# Nanobody edits at the surface of a DUF3263 domain-containing protein

An isoleucine on a short helix distinguishes this site, with all three CDRs of the starting nanobody converging on it. The target is a DUF3263 domain-containing protein from Actinomycetota. All structures and binding outcomes described here come from prediction, and none is measured.

Target sequence: MQTKTTAVPALEQVVRWRREQLEGSGFAPALATRVAGNTDYDLHALVELVERGCPPEFAVRILAPVEEKSAA

Starting nanobody: QVQLQESGGGLVQAGGSLRLSCAASGNVDYIRFMGWYRQAPGKEREFVAGILSSGDTLYADSVKGRFTISRDNAKNTVYLQMNSLKPEDTAVYYCAVVKRRGAPSPRYSIYWGQGTQVTVSS

Predicted complex (target, then binder):
């Protein structure tokens, strides 16, 4: 008897759950979709900042997974 | 493991100025963001201003042109210069620090100060 779950469907379910949490805390759908798909974003920290009054776009900038640098 | 010490709050007349300070100590490696939120009685906490490790600044629309955020990297201290204060600026002001929890982890910790009262009388 084989399990019905594969890594791809499980990842899609995780991304959907992440998007729903972000939308529920006040992220616009397009922003929530973009952020949810990148698991290097710390979802818990994003939600905490926004729930404490941080604009979602600022929270995304504050918690960006990669240091922002000017191109050389 | 980060301790925040806020100072500079107080009572001031409308049109006046105050300067808030927040010094971070303890494990201050990998600080990403230092800034300020505020909460007035009966209102939700709101973002005021902050500075990223890159030096980029962020301001709420309600304080642009009146408040200036700055940072002394050597002291791990952020300052909020508040000019042209209005009664609507009356709130408890909270320092916030966001840092990465370690080089391999994509996780962040958020530290909040205990708050300092700013009261602007008309």
């Amino acid at each position: 008897m084989q399990t019905k779950t594969t890594a791809v469907p499980a990842l899609e379910q995780v991304v959907r759950w992440r998007r729903e949490q972000l939308e529920g805390s006040g992220f616009a759908p397009a922003l929530a979709t973009r952020v949810a798909g990148n698991t290097d974003y710390d979802l818990h920290a994003l939600v905490e900042l926004v729930e404490r009054g941080c604009p979602p776009e600022f929270a995304v900038r504050i918690l960006a997974p990669v240091e922002e640098k000017s191109a050389a | 493991q980060v301790q925040l010490q806020e100072s500079g709050g107080g009572l001031v007349q409308a049109g006046g100025s105050l300067r808030l300070s927040c010094a971070a100590s303890g494990n201050v490696d990998y600080i990403r963001f230092m800034g300020w939120y505020r909460q007035a009685p009966g209102k939700e906490r709101e973002f005021v201003a902050g500075i990223l490790s890159s030096g980029d600044t962020l301001y709420a629309d309600s304080v642009k042109g009146r408040f200036t955020i700055s940072r002394d990297n050597a002291k791990n201290t952020v300052y909020l210069q508040m000019n042209s204060l209005k009664p609507e600026d009356t709130a408890v002001y909270y320092c916030a620090v966001v840092k990465r929890r370690g080089a391999p982890s994509p996780r962040y910790s958020i530290y909040w100060g205990q708050g300092t009262q700013v009261t602007v009388s008309s």

Numbering is sequential along each chain and follows no antibody scheme. The isoleucine is target I62, contacted by binder R32, F33, L52, L58 and V98. Each step edits the incumbent, the best binder so far, and is compared with it.

## The helix bearing target I62 and its neighbours

Step 1. If L58→W in CDR2 and V98→I in CDR3 are made, the binder is predicted to bind far worse. Binder L58 originally rests against target F58, R61 and I62, and V98 against I62. The variant has no reliable pose, so crowding by the tryptophan is only a possible explanation.

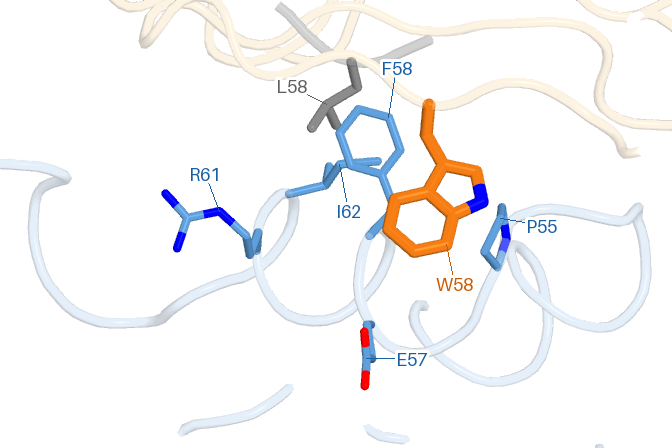
L58→W near target F58, R61 and I62, with the old side chain gray, the new one orange and target residues blue. Throughout, dashed lines are the polar contacts of just the one model drawn; only those that persist from model to model count as bonds in the text.

Step 2. The binder bearing F33→L in CDR1 and V98→L is modelled to stick less well than the incumbent. L33 still meets target I62, whereas L98 shifts from I62 to L63. Both edits conserve hydrophobicity, which suggests that shape also matters here.

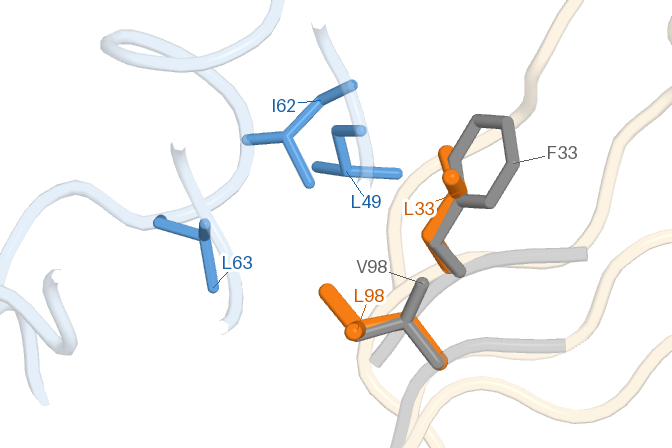
V98→L and F33→L beside target L49, I62 and L63.

Step 3. L58→E and I110→N together make the binder much weaker in the prediction. E58 forms a salt bridge with target R61 but leaves I62. In CDR3, N110 hydrogen-bonds to target E48, replacing the isoleucine's packing against A45, E48 and L49. The polar bonds apparently cannot repay the lost hydrophobic contact.

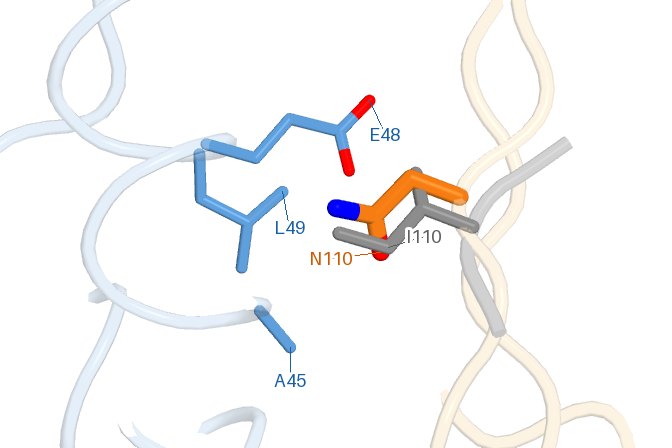
I110→N beside target A45, E48 and L49.

Step 4. With L52→F and S54→V applied in CDR2, predicted binding is enhanced, and both edits enter the incumbent. Where the leucine meets only target I62, the broader ring also covers R61. Position 54 has no persistent contact before or after, so F52 is the likelier contributor, although it is not isolated.

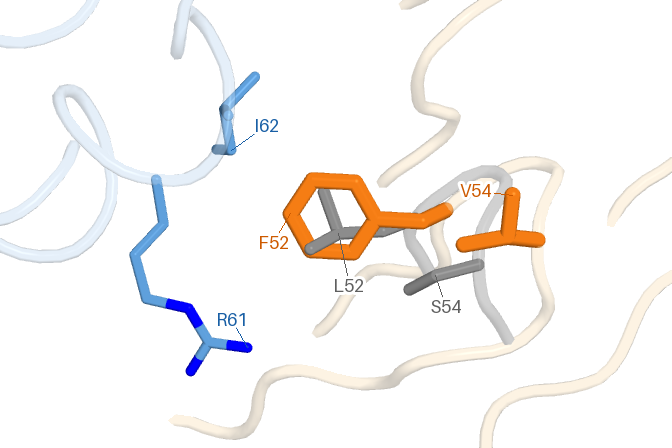
L52→F and S54→V with target R61 and I62.

Step 5. L58→W is tried with Y108→L; binding drops sharply, per the model. W58 lies against target P55 and F58, away from I62. In CDR3, L108 touches target P65 and V66 but gives up the tyrosine's packing on L63 and its hydrogen bonds to D42 and A64. Either displacement could be costly.

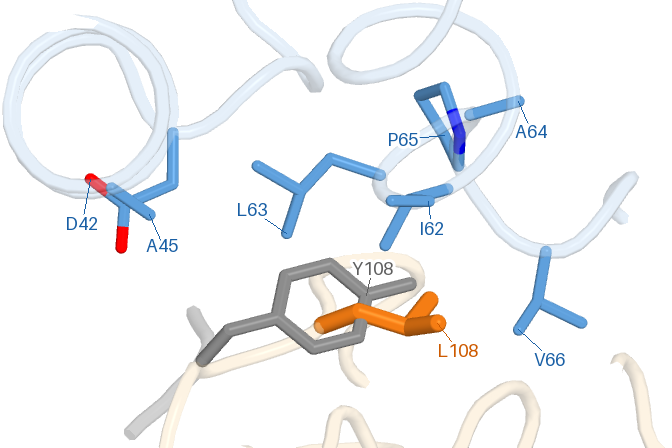
Y108→L among target D42, L63, A64, P65 and V66.

Step 6. The result for F52→Y with P106→G is much poorer predicted binding. Y52 keeps target I62 and trades packing on R61 for hydrogen bonds to the backbone of both. CDR3 position 106 makes no lasting contact in either form. A buried hydroxyl or a loop loosened by glycine might be responsible, but the contacts do not settle it.

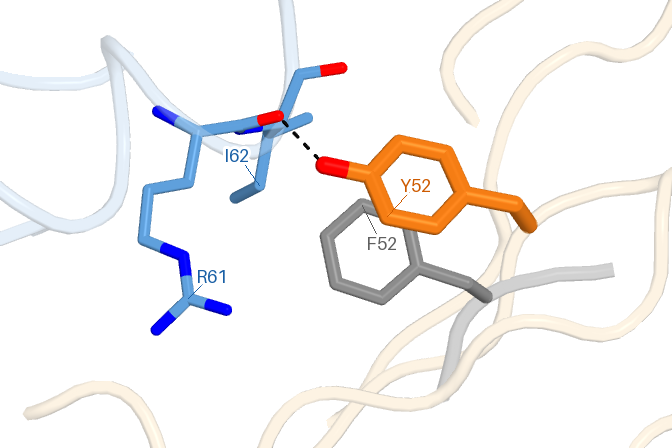
F52→Y beside target R61 and I62.

Step 7. If F33→R and P104→I are made, binding is expected to be far weaker. F33 lies on target I62, while P104 in CDR3 only grazes E68. No dependable pose emerges, and placing a charge against the isoleucine is the more plausible cause.

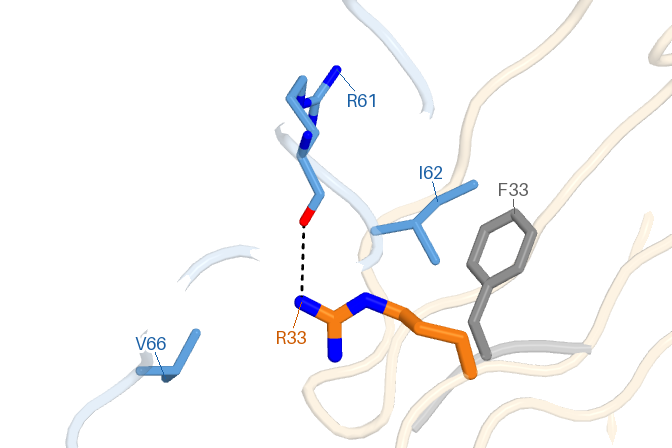
F33→R near target R61, I62 and V66.

Step 8. The binder bearing L58→R alone is predicted to stick far less well than the incumbent. The leucine bridges target F58 and I62, whereas the arginine variant cannot be placed with confidence. A positive charge probably suits neither this hydrophobic patch nor the adjacent target R61.

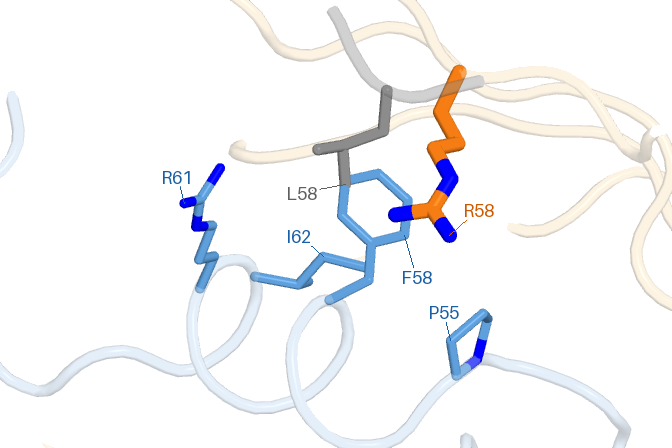
L58→R near target P55, F58, R61 and I62.

## The loops around target D42 and A64, and the adjoining helix

Step 9. R107→L in CDR3 makes no appreciable difference to computed binding, and the incumbent stays. Both side chains lean on target D42, suggesting that this contact does not depend on the arginine's charge.

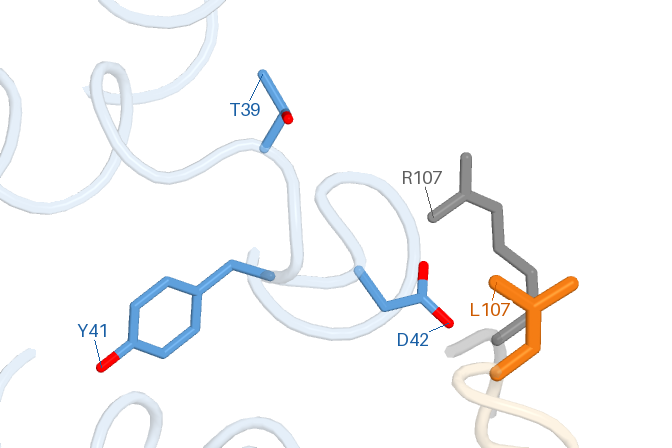
R107→L beside target T39, Y41 and D42.

Step 10. With R32→L and F52→M applied, predicted binding is greatly reduced. R32, in CDR1, hydrogen-bonds to the backbone of target R61 and I62; leucine has no side-chain donor and only brushes I62. M52 keeps I62 but loses R61. Both edits thin the contacts at this helix end, and their costs cannot be separated.

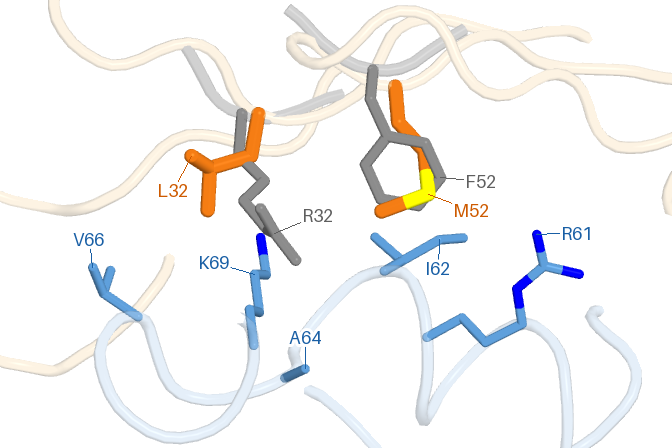
F52→M and R32→L near target R61, I62, A64 and V66.

Step 11. Y108→F is tried; binding rises, per the model, and the edit is carried forward. F108 preserves the backbone hydrogen bond to target D42 and the packing on L63. The tyrosine's bond to the target A64 backbone disappears, and binder R32 moves from target R61 to A64. The ring seems to do the useful work, while the hydroxyl may compete with R32.

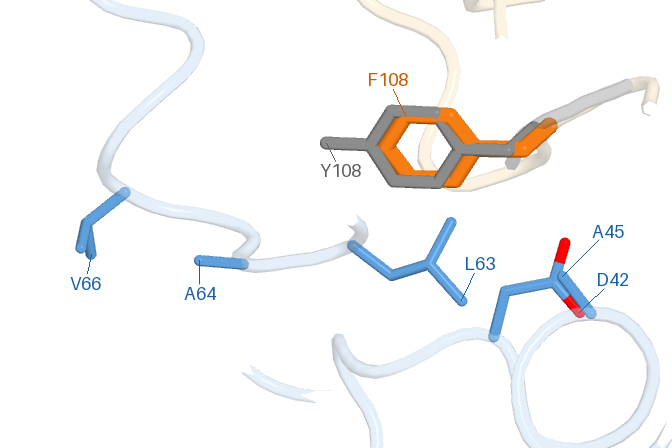
Y108→F among target D42, A45, L63, A64 and V66.

## The target's C-terminal tail and the helix before it

Step 12. The result for V54→Y with A103→K is essentially unchanged predicted binding, so neither is retained. Unlike the valine, Y54 reaches target E67, E68 and K69, while CDR3 position 103 loses its faint contact with E68. Added contact with this charged, possibly mobile tail need not bring a net benefit.

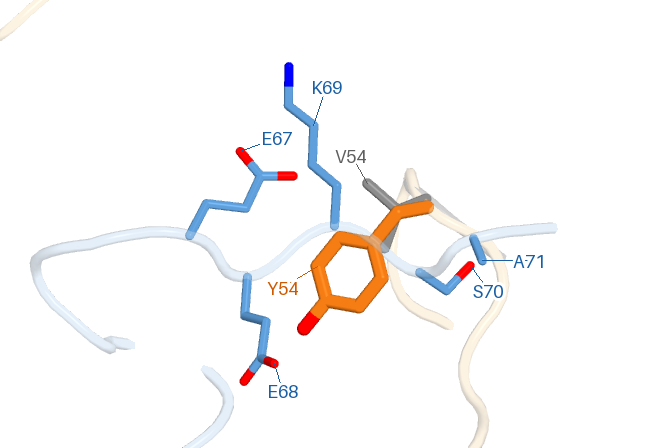
V54→Y alongside target E67, E68 and K69.

Step 13. If L58→Q is made, the binder is predicted to bind far worse. Q58 retains target F58 but loses I62, and new contacts elsewhere, including a salt bridge from binder D56 to target R61, do not compensate. Since glutamine is neutral, the position appears to need leucine's nonpolar shape as well as an absence of charge.

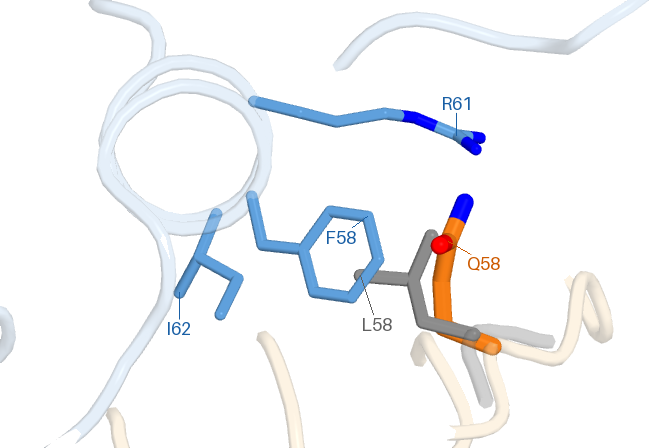
L58→Q beside target F58, R61 and I62.

Step 14. The binder bearing Y59→F and P106→Y is modelled to stick better than the incumbent and replaces it. CDR2 position 59 only skims target F58 in either form. The proline scarcely reaches target D40 and D42, whereas Y106 packs against D40, P65 and V66. Binder Y30 and R32 also engage target E68, the latter through a salt bridge. Y106 plausibly steadies the tail, although Y59→F may contribute.

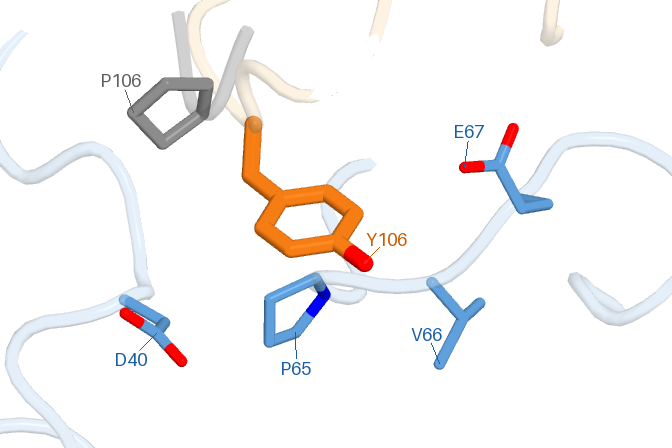
P106→Y near target D40, P65, V66 and E67.

Step 15. F33→D and Y106→P together make the binder much weaker in the prediction. D33 still touches target I62, now putting a carboxylate against hydrocarbon. The restored proline relinquishes target P65 and V66, and binder Y30 and R32 lose E68. Both edits probably contribute.

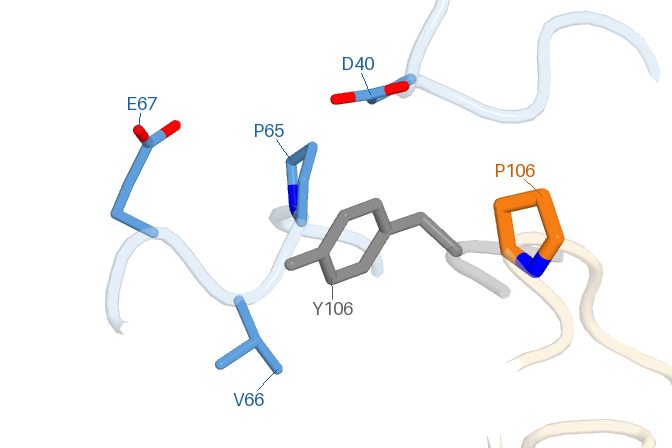
Y106→P near target D40, P65, V66 and E67.

Step 16. With Y30→N in CDR1 and F52→I applied, predicted binding is greatly reduced. N30 loses the tyrosine's contact with target E68. F52 by now spans target R61, I62, A71 and A72, while isoleucine keeps only I62. Binder R32 also releases target A64, V66 and A71, suggesting a broad loosening of the tail.

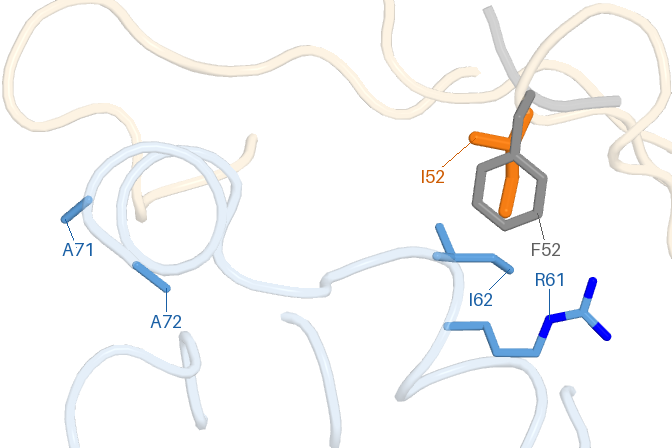
F52→I with target R61, I62, A71 and A72.

Step 17. F108→Y is tried; binding drops, per the model. Contacts with target D42 and L63 persist, and the hydrogen bond to A64 returns. Binder R32 loses its bonds to target A64 and V66 and turns back to R61. This mirrors step 11 and supports competition between the hydroxyl and R32.

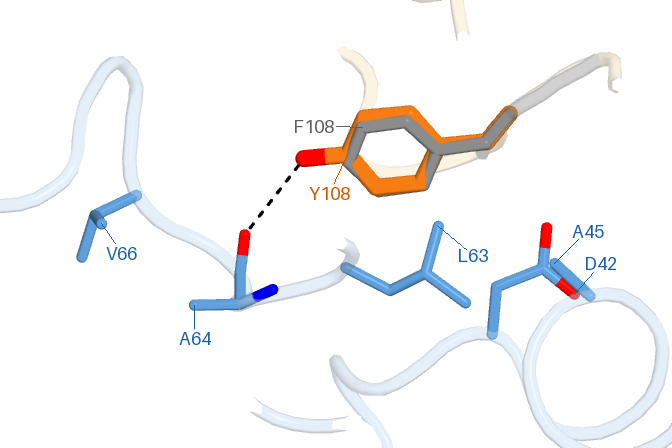
F108→Y among target D42, A45, L63, A64 and V66.

Step 18. The result for F33→R with R107→L is much poorer predicted binding. In the incumbent, F33 covers target I62, and R107 touches D42 and now hydrogen-bonds to the D40 backbone. The variant yields no trustworthy pose. Steps 7 and 9 point toward F33→R, although R107 may matter more in this background.

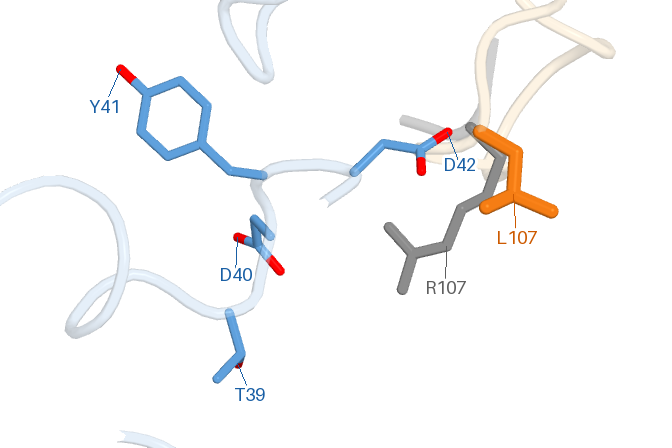
R107→L near target T39, D40, Y41 and D42, with the variant laid onto the earlier design's pose.

Step 19. If F52→I is made alone, the binder is expected to bind worse. I52 holds target R61 and I62 but misses A71 and A72, suggesting that the ring's reach links helix and tail. The loss is milder than in step 16, so Y30→N probably adds to the cost there.

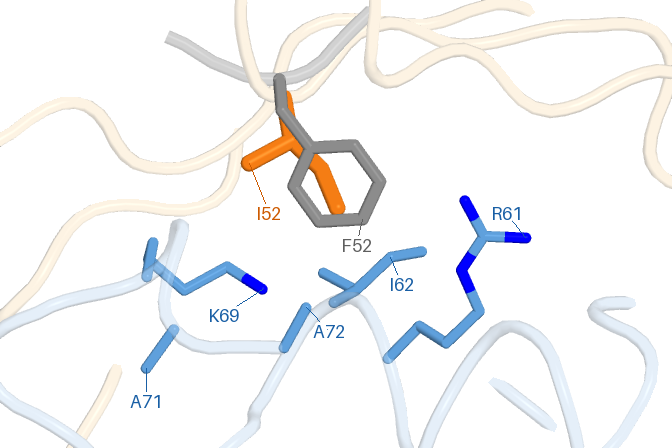
F52→I with target R61, I62, K69, A71 and A72.

## The assembled interface

The best design comes from step 14 and carries L52→F, S54→V, Y59→F, P106→Y and Y108→F. It is predicted to bind far better than the starting nanobody, with a confidently modelled interface.

Final nanobody: QVQLQESGGGLVQAGGSLRLSCAASGNVDYIRFMGWYRQAPGKEREFVAGIFSVGDTLFADSVKGRFTISRDNAKNTVYLQMNSLKPEDTAVYYCAVVKRRGAPSYRFSIYWGQGTQVTVSS

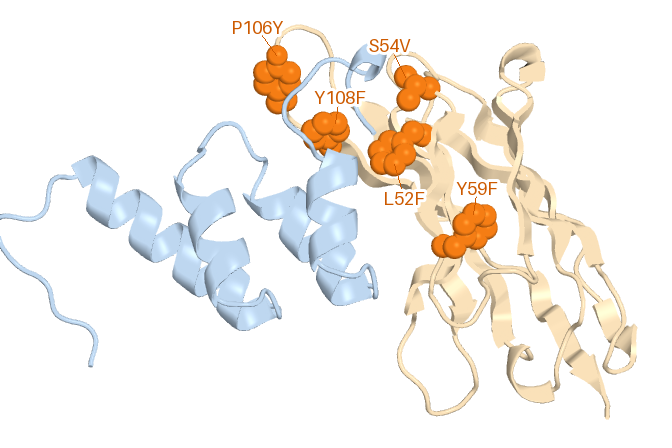
The whole final complex, with the target pale blue, the binder pale orange and side chains that differ from the start as orange spheres.

The predictions favor a fitted hydrophobic cover over target F58 and I62, supplied by binder F33, F52, L58 and V98. Leucine at 58 outperforms arginine and glutamine, and phenylalanine at 52 outperforms isoleucine. Along the target's loops, they favor phenylalanine at binder 108 against target L63 and, less certainly, tyrosine at 106 against P65 and V66. Binder R32 offers hydrogen-bond donors to the target backbone and a charge to E68, where binder Y30 also packs.

Binder I110 adds nonpolar contact with target A45 and L49. Framework Y37, F47 and W112 cover the target's R52–P55 turn, although their importance is untested. Binder positions 54 and 107 appear more tolerant.

The predictions disfavor charged or polar side chains at binder 33 and 58, a hydroxyl at 108 and, on evidence from paired edits only, tryptophan at 58. Above all, they favor keeping nonpolar contact with target I62 over trading it for a salt bridge or hydrogen bond.